# Side-chain preferences of a minibinder against adenylate kinase

The target was adenylate kinase from Methylorubrum extorquens: MRIILLGPPGAGKGTQSERIVERYRVPQLSTGDMLRAAVAAETPVGLEAKAIMESGGLVSDAIVVGIVADRIEEADAKNGFILDGFPRTVEQAKALDAMLAQKGIALDAVVEFVVDETALVGRIAKRAEETAARGQPVRKDDTPEVFKTRLDAYRKQTAPLSDYYAGTGLLRKIDGMKPIDVVTGDVTALLDGFRETASS

The starting design was a minibinder of 68 residues: REEQFGFTDPFFFEIFERNFPEFLREVRRAYRRLGIRDPEARRRLYRKMYGEFLLDIYVEYDEAERRD

Computed backbone of the complex, before any changes:
Amino acid sequence: MRIILLGPPGAGKGTQSERIVERYRVPQLSTGDMLRAAVAAETPVGLEAKAIMESGGLVSDAIVVGIVADRIEEADAKNGFILDGFPRTVEQAKALDAMLAQKGIALDAVVEFVVDETALVGRIAKRAEETAARGQPVRKDDTPEVFKTRLDAYRKQTAPLSDYYAGTGLLRKIDGMKPIDVVTGDVTALLDGFRETASS
Amino acid sequence: REEQFGFTDPFFFEIFERNFPEFLREVRRAYRRLGIRDPEARRRLYRKMYGEFLLDIYVEYDEAERRD
Repeated sequence: MRIILLGPPGAGKGTQSERIVERYRVPQLSTGDMLRAAVAAETPVGLEAKAIMESGGLVSDAIVVGIVADRIEEADAKNGFILDGFPRTVEQAKALDAMLAQKGIALDAVVEFVVDETALVGRIAKRAEETAARGQPVRKDDTPEVFKTRLDAYRKQTAPLSDYYAGTGLLRKIDGMKPIDVVTGDVTALLDGFRETASS
Repeated sequence: REEQFGFTDPFFFEIFERNFPEFLREVRRAYRRLGIRDPEARRRLYRKMYGEFLLDIYVEYDEAERRD
């Protein structure tokens, strides 16, 4: 089972990823973790990324695709994986698709958690107000302004991925506004359908 | 193309700026602790520490995406 998770911040994507890992025994592949692991393992791609960062640069799309390509060949990922946080742009999605095609690997689905962005901003603002009312520090990631910045970046860079993957027939949408356990049930129902057909 | 991996995101740079003052304090502490006074040796240590700092920023950015 090979899937991509899409969704804006606040959609519960991380919680669902953890539950999918536990239920289906596939690794979650996130760009931060893969980059750290590649650097620590001193792979050719990890050393290249480290050199770029030490010189003050930022890691390129080509380097990230190479890190993913190495990671999915590892024993725990050969039978399936979850990509979370990559791809984030249509260009990255095309590069990923080309790499997977070269390996003879197909994705089963791209699961998008659909949310009401206005409702999410409101929930974050209310949570921050409640935390401050109790005299506790508000999490850096929970201020409405920081959260709005994350949503804007998501919309600009990653929202077009929905259209791209819909065009490939892989996109499956799930209502991310439901209670977290109900969303897990919807995800499970979707993914169990692929297990019945995964031998293809 | 000169497109960098997904990190034209202002939020990434916000995390960077929040943490950069403490990074500089850590660098100055390392110079003192190790007795490094040579400018070239300082630059080499700075670059090494900066690479680790930037990696930590990538990880924090990614974790913030997952906590949601």

All structures and effects described here came from prediction, and none was confirmed by experiment.

The site spanned the target's glycine-rich loop (Pro9 to Gly14), a largely hydrophobic patch around its Leu35, Met53 and Val59, and a helical face bearing its Arg150 and Gln157. In the starting design, the binder's second helix laid Leu54, Leu55 and Tyr58 against the patch, its first helix presented Phe11 to the helical face, and its tail reached the glycine-rich loop. Below, residues belong to the binder unless marked as the target's, and each variant was made from, and compared with, the best design so far.

## The two binder helices

The binder with E65M was predicted to match the starting design, which was retained. Late in the second helix, Glu65 had only grazed target Lys13, Arg88 and Arg150, and methionine remained similarly peripheral.

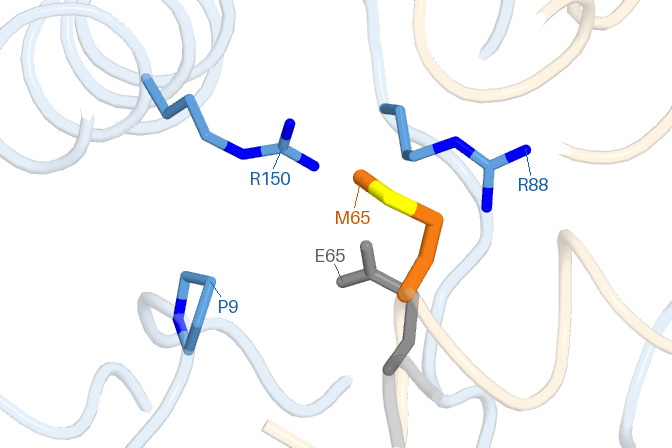
E65M is shown with the old side chain in gray, the new one in orange, and target Pro9, Arg88 and Arg150 in blue. Only one of the repeated predictions is pictured each time, with dashes for its possible hydrogen bonds; only those that persist from model to model count as bonds in the text.

Modelled engagement of the target by the F11L variant persisted essentially unchanged, and the mutation was not kept. Leucine preserved the contact with target Arg150 while exchanging target Val146 for Asp141, so a smaller hydrophobic residue apparently sufficed in this background.

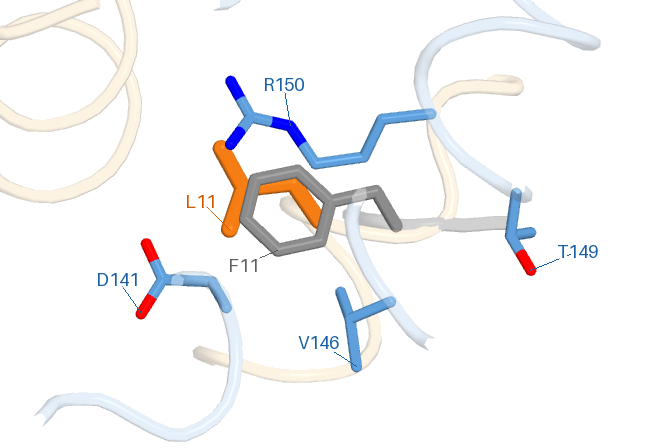
F11L is shown with target Asp141, Val146, Thr149 and Arg150.

Y58W was classified as reducing predicted affinity and was discarded. Tyr58 had nestled against target Leu35, Met53 and Val59, hydrogen-bonding to the backbone of the last. The tryptophan variant could not be placed reliably, perhaps because the indole was too bulky for the recess and lacked the hydroxyl.

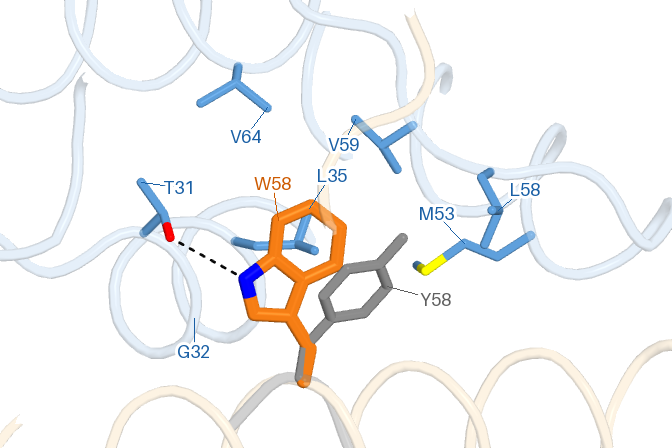
Y58W is shown among target residues including Thr31, Leu35, Met53 and Val59.

The predicted binding of the Y50R variant was judged better, and it became the best design so far. In the second helix, Tyr50 had rested on target Gly56. Arginine kept that contact, extended it to target Ser55 and hydrogen-bonded to the backbone of target Glu54. A long, flexible donor probably suited the exposed carbonyl at the end of this target helix.

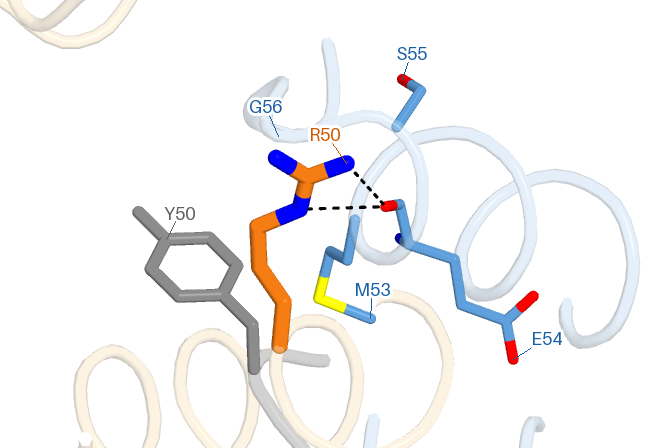
Y50R is shown with target Met53, Glu54, Ser55 and Gly56.

## The C-terminal end and the hydrophobic patch

F7S+D62G+R66Y+R67W left the computed stability of the complex about the same and was not adopted. Gly62 gave up the hydrogen bonds of Asp62 to target Ser30, Thr31 and Gly32, and the salt bridge from Arg66 to target Asp33 disappeared. In exchange, Tyr66 bonded to target Arg150, and Trp67 lay against target Pro9, Ile124 and Phe147. Aromatic packing may have offset the polar losses.

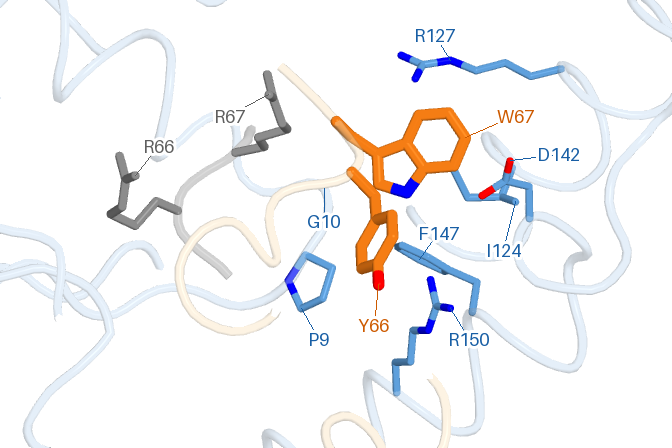
R66Y and R67W are shown with target Pro9, Ile124, Phe147 and Arg150, the old binder superposed on the new pose.

Introducing F5S+L54Y+R67Y+D68T produced no appreciable shift in predicted binding, and the Y50R design was retained. Ser5 and Tyr54 formed hydrogen bonds to the backbone of target Val59 and Gly56, respectively, while Tyr67 removed a positive charge from beside target Arg139. Thr68 still held target Gly10 but lost the aspartate's contacts with target Gly12, Gly14 and Arg127, so gains and losses plausibly cancelled.

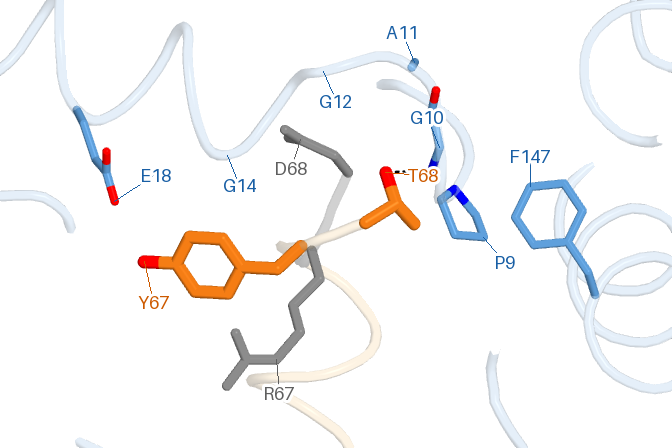
R67Y and D68T are shown with target Pro9, Gly10, Gly12 and Gly14.

The binder with F7L+G51Y+L54Q+R66V was predicted to underperform the best design so far and was set aside. Tyr51 reached target Val39, Lys50, Met53 and Glu54, but Gln54 lost target Gly56, and Val66 could not pair with target Asp33. Placing a polar amide against target Met53 may have been costly, although no mutation was tested alone.

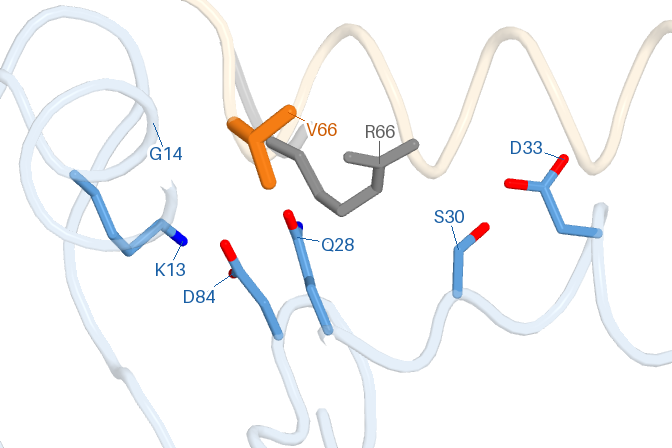
R66V is shown with target Gly14, Ser30, Asp33 and Asp84.

Modelled engagement by the R32E+M49R+L54M+E65M variant intensified slightly, and all four mutations were carried forward. Positions 32 and 49 had no lasting contact with the target before or after. Met54 lay against target Met53, as leucine had, and also reached target Leu58. Met65 settled against target Ala153 and Tyr154, a surface suited to a nonpolar chain. Since E65M alone had been neutral, the gain could not be assigned to it.

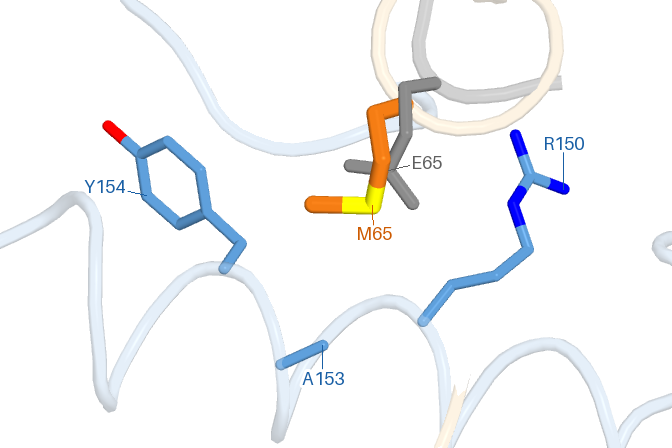
E65M is shown with target Arg150, Ala153 and Tyr154.

## The N-terminal loop

Q4D was predicted to stabilize the complex and joined the best design so far. Gln4 had only brushed target Gly57, and aspartate made no persistent contact, so the contacts did not explain the gain.

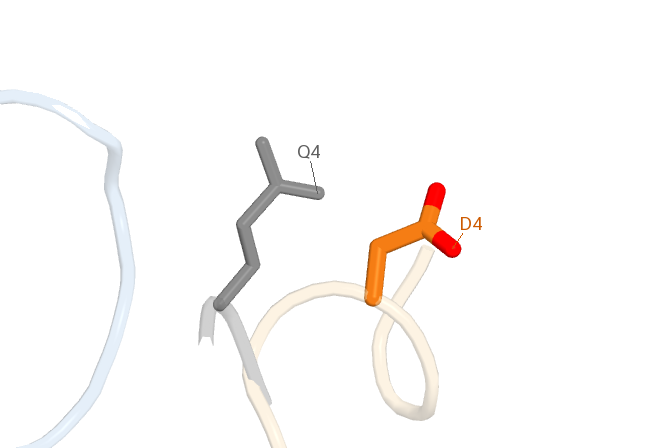
Q4D is shown with the old binder superposed on the new pose and no target residue near enough to draw.

Introducing E2F+E3P+F7N+T8A brought a decline in predicted binding, and the set was dropped. Phe2 gained a contact with target Gly56, while the other three positions stayed marginal. Elsewhere, the hydrogen bonds from Asp9 to target Gln157 and from Tyr58 to target Thr31 were lost, suggesting that the altered loop disturbed the seating of the binder.

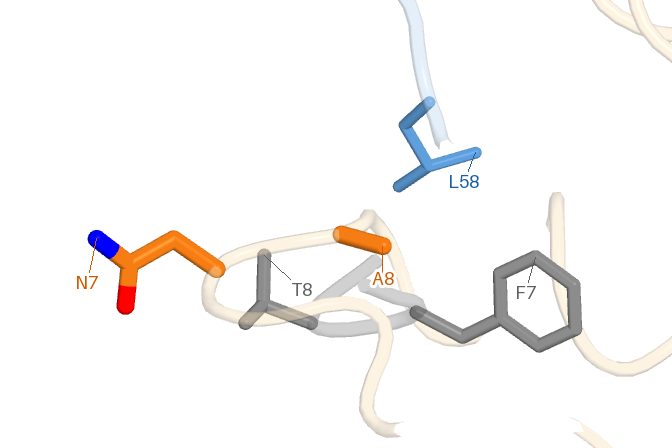
F7N and T8A are shown with target Leu58, the old binder superposed on the new pose.

D9P was classified as neutral for predicted affinity and was not retained. Proline replaced the hydrogen bond to target Gln157 with packing against the same residue, which implied that this bond was not essential by itself.

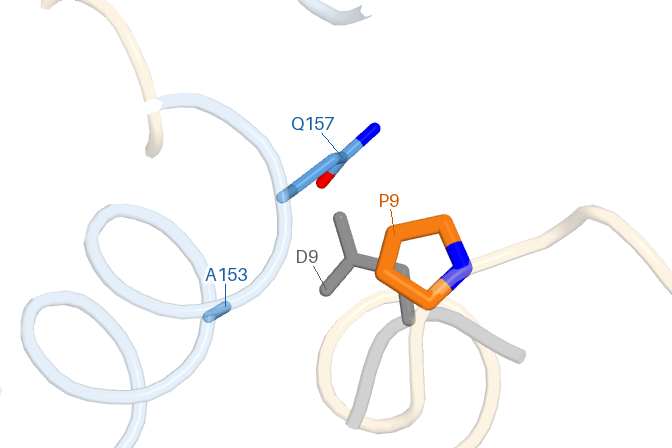
D9P is shown with target Ala153 and Gln157.

## The first helix and the middle of the second

The predicted binding of the F11L+R50Q+D56E+A64I variant was judged probably worse, and it was not adopted. Leu11 largely withdrew from target Thr149 and Arg150, and Gln50 kept the bond to target Glu54 but lost target Ser55. Glu56 preserved the salt bridge to target Arg36, whereas Ile64 traded a backbone hydrogen bond to target Arg150 for packing. Several small losses may have accumulated.

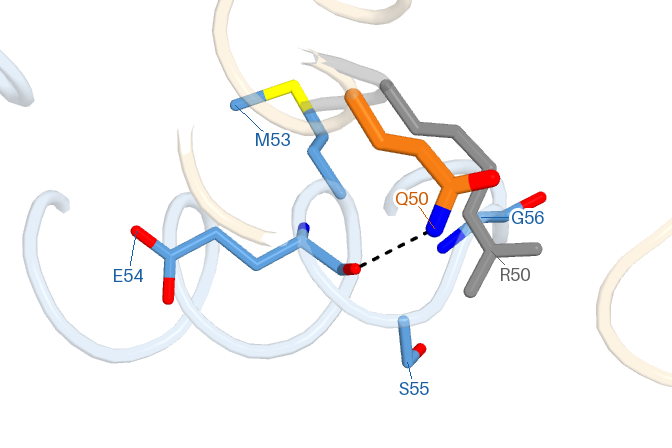
R50Q is shown with target Met53, Glu54, Ser55 and Gly56.

F11L, tried alone in the current background, destabilized the modelled complex, so Phe11 stayed. Leucine still touched target Thr149 and Arg150, but Tyr61 lost target Arg88, Met65 lost target Ala153, and Asp68 lost its bond to target Gly14. Given the earlier neutral result, the value of the aromatic ring seemed to depend on the rest of the binder.

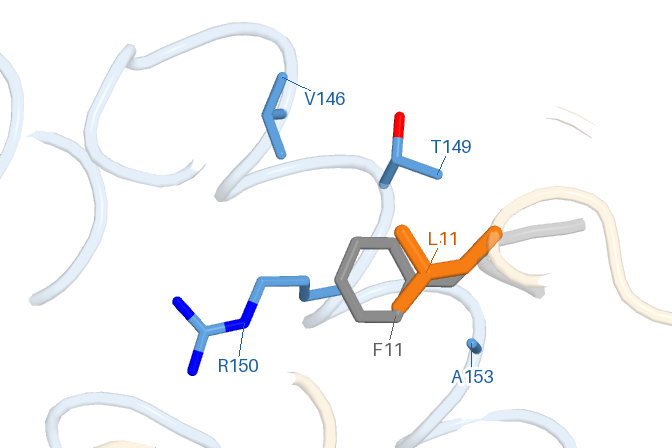
F11L is shown with target Val146, Thr149, Arg150 and Ala153.

Introducing E22G lowered predicted binding, and the mutation was rejected. Neither residue at this first-helix position made sustained contact with the target, yet the pose shifted, separating Phe11 from target Thr149 and Arg150. Glycine favors helices poorly and may have loosened the scaffold that positioned the interface.

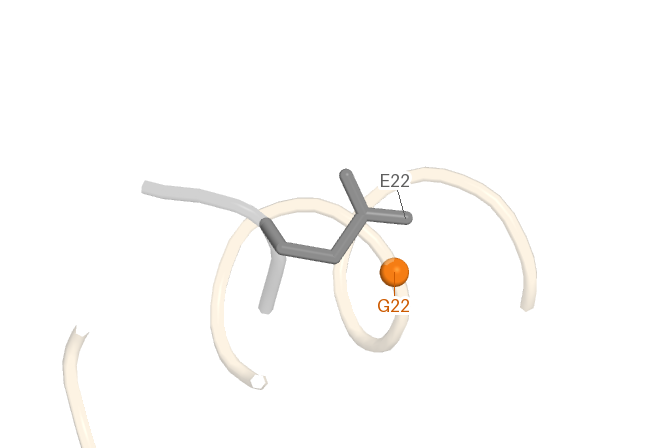
E22G is shown with no target residue near enough to draw.

The binder with P10L+E14Y+R50F+D56W was predicted to underperform the best design so far, which was kept. Leu10 and Tyr14 made closer contact with target Thr149 and Val146, respectively. However, Phe50 lost the hydrogen bond to target Glu54, and Trp56 forfeited the salt bridge to target Arg36 without finding another partner. The added packing apparently did not repay these polar losses.

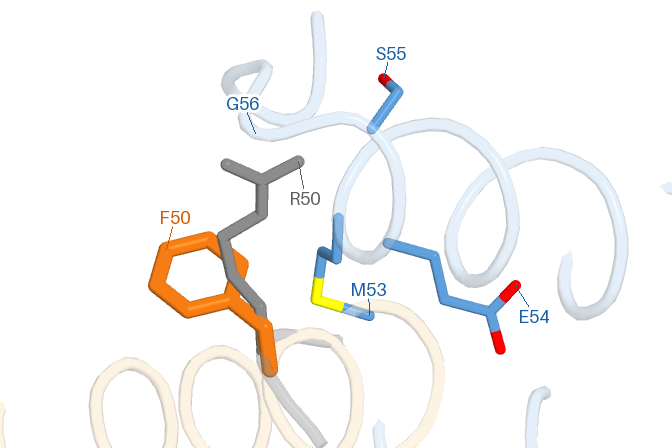
R50F is shown with target Met53, Glu54, Ser55 and Gly56.

## The binding face of the second helix and the tail

Modelled engagement by the F5E+L55G+Y61N+R66K variant waned sharply, and it was discarded. Phe5 had been marginal, but Leu55 had filled the space among target Leu35, Arg36, Val39 and Met53. Tyr61 had bridged target Arg88 and Gln157, and Arg66 had lain along target Ser30, Asp84 and Gly85. No dependable binding geometry emerged for the variant. Replacing a central leucine with glycine was a plausible cause, though its share could not be separated.

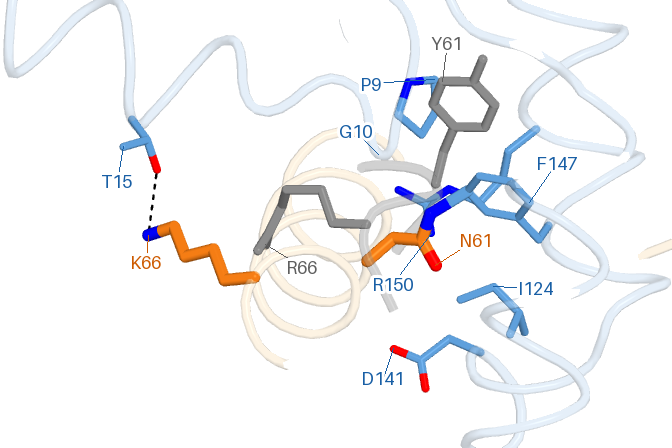
Y61N and R66K are shown with target Pro9, Gly10, Phe147 and Arg150, the old binder superposed on the new pose.

G6M+R50T+R67D+D68Y was classified as reducing predicted affinity and was not carried forward. Met6 settled on target Leu58. Asp67 took over much of the bonding of Asp68 to the glycine-rich loop and exchanged a salt bridge with target Asp141 for one with target Arg127. Tyr68 scarcely reached the target, and the short Thr50 lost the bond to target Glu54. Relocating the carboxylate seemingly did not offset these losses.

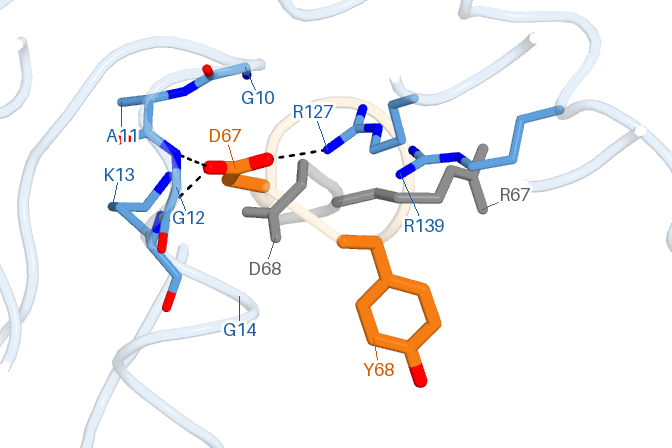
R67D and D68Y are shown with target Gly10 to Gly14, Arg127 and Arg139.

The predicted binding of the R49M+R50Y+M54L+M65E variant was judged far worse, and these reversions to the starting residues were rejected. Position 49 stayed out of contact, and Leu54 still met target Met53. Tyr50 lost target Glu54 and Ser55, and Glu65 left target Ala153 and Tyr154. The result agreed with the earlier gain from Y50R, although the other reversions may have contributed.

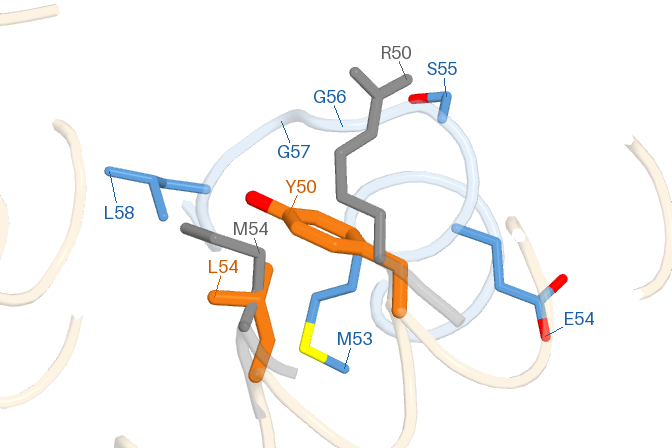
R50Y and M54L are shown with target Met53 to Leu58.

## The interface as a whole

The best design overall carried Q4D+R32E+M49R+Y50R+L54M+E65M and was predicted to bind far better than the starting design: REEDFGFTDPFFFEIFERNFPEFLREVRRAYERLGIRDPEARRRLYRKRRGEFMLDIYVEYDEAMRRD

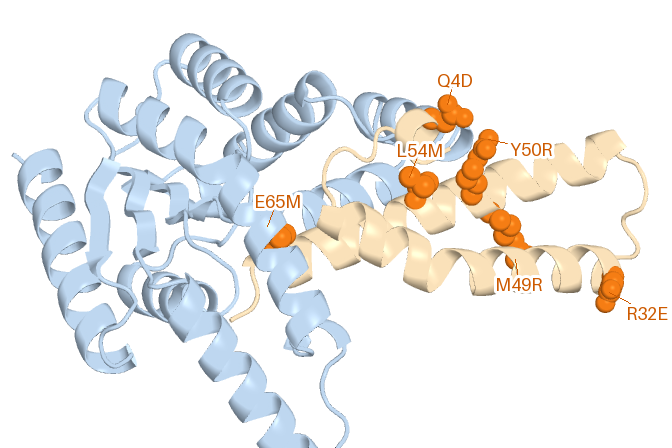
The final complex is shown with the target in pale blue, the binder in pale orange, and side chains that differ from the start as orange spheres.

The predictions favored an interface carried by the second helix. The patch around target Leu35 and Met53 called for nonpolar side chains at binder positions 54 and 55, and for tyrosine at 58. Around these, the preferred design placed Arg50 against the backbone of target Glu54, Asp56 opposite target Arg36, Tyr61 between target Arg88 and Gln157, Asp62 beside target Ser30 and Thr31, and Met65 on target Ala153 and Tyr154. Among these flanking residues, only Arg50 showed a benefit in isolation. Asp68 offered a carboxylate to the glycine-rich loop, whose backbone amides suit an anion. Phenylalanine was the safer choice at position 11, and aspartate was favored at 4 for reasons the contacts did not reveal.

The predictions argued against tryptophan at position 58 and glycine in the first helix at 22, even though that position lay outside the interface. Less directly, they also disfavored truncating Leu55 and Tyr61, or trading the polar contacts of Arg50 and Asp56 for aromatic bulk.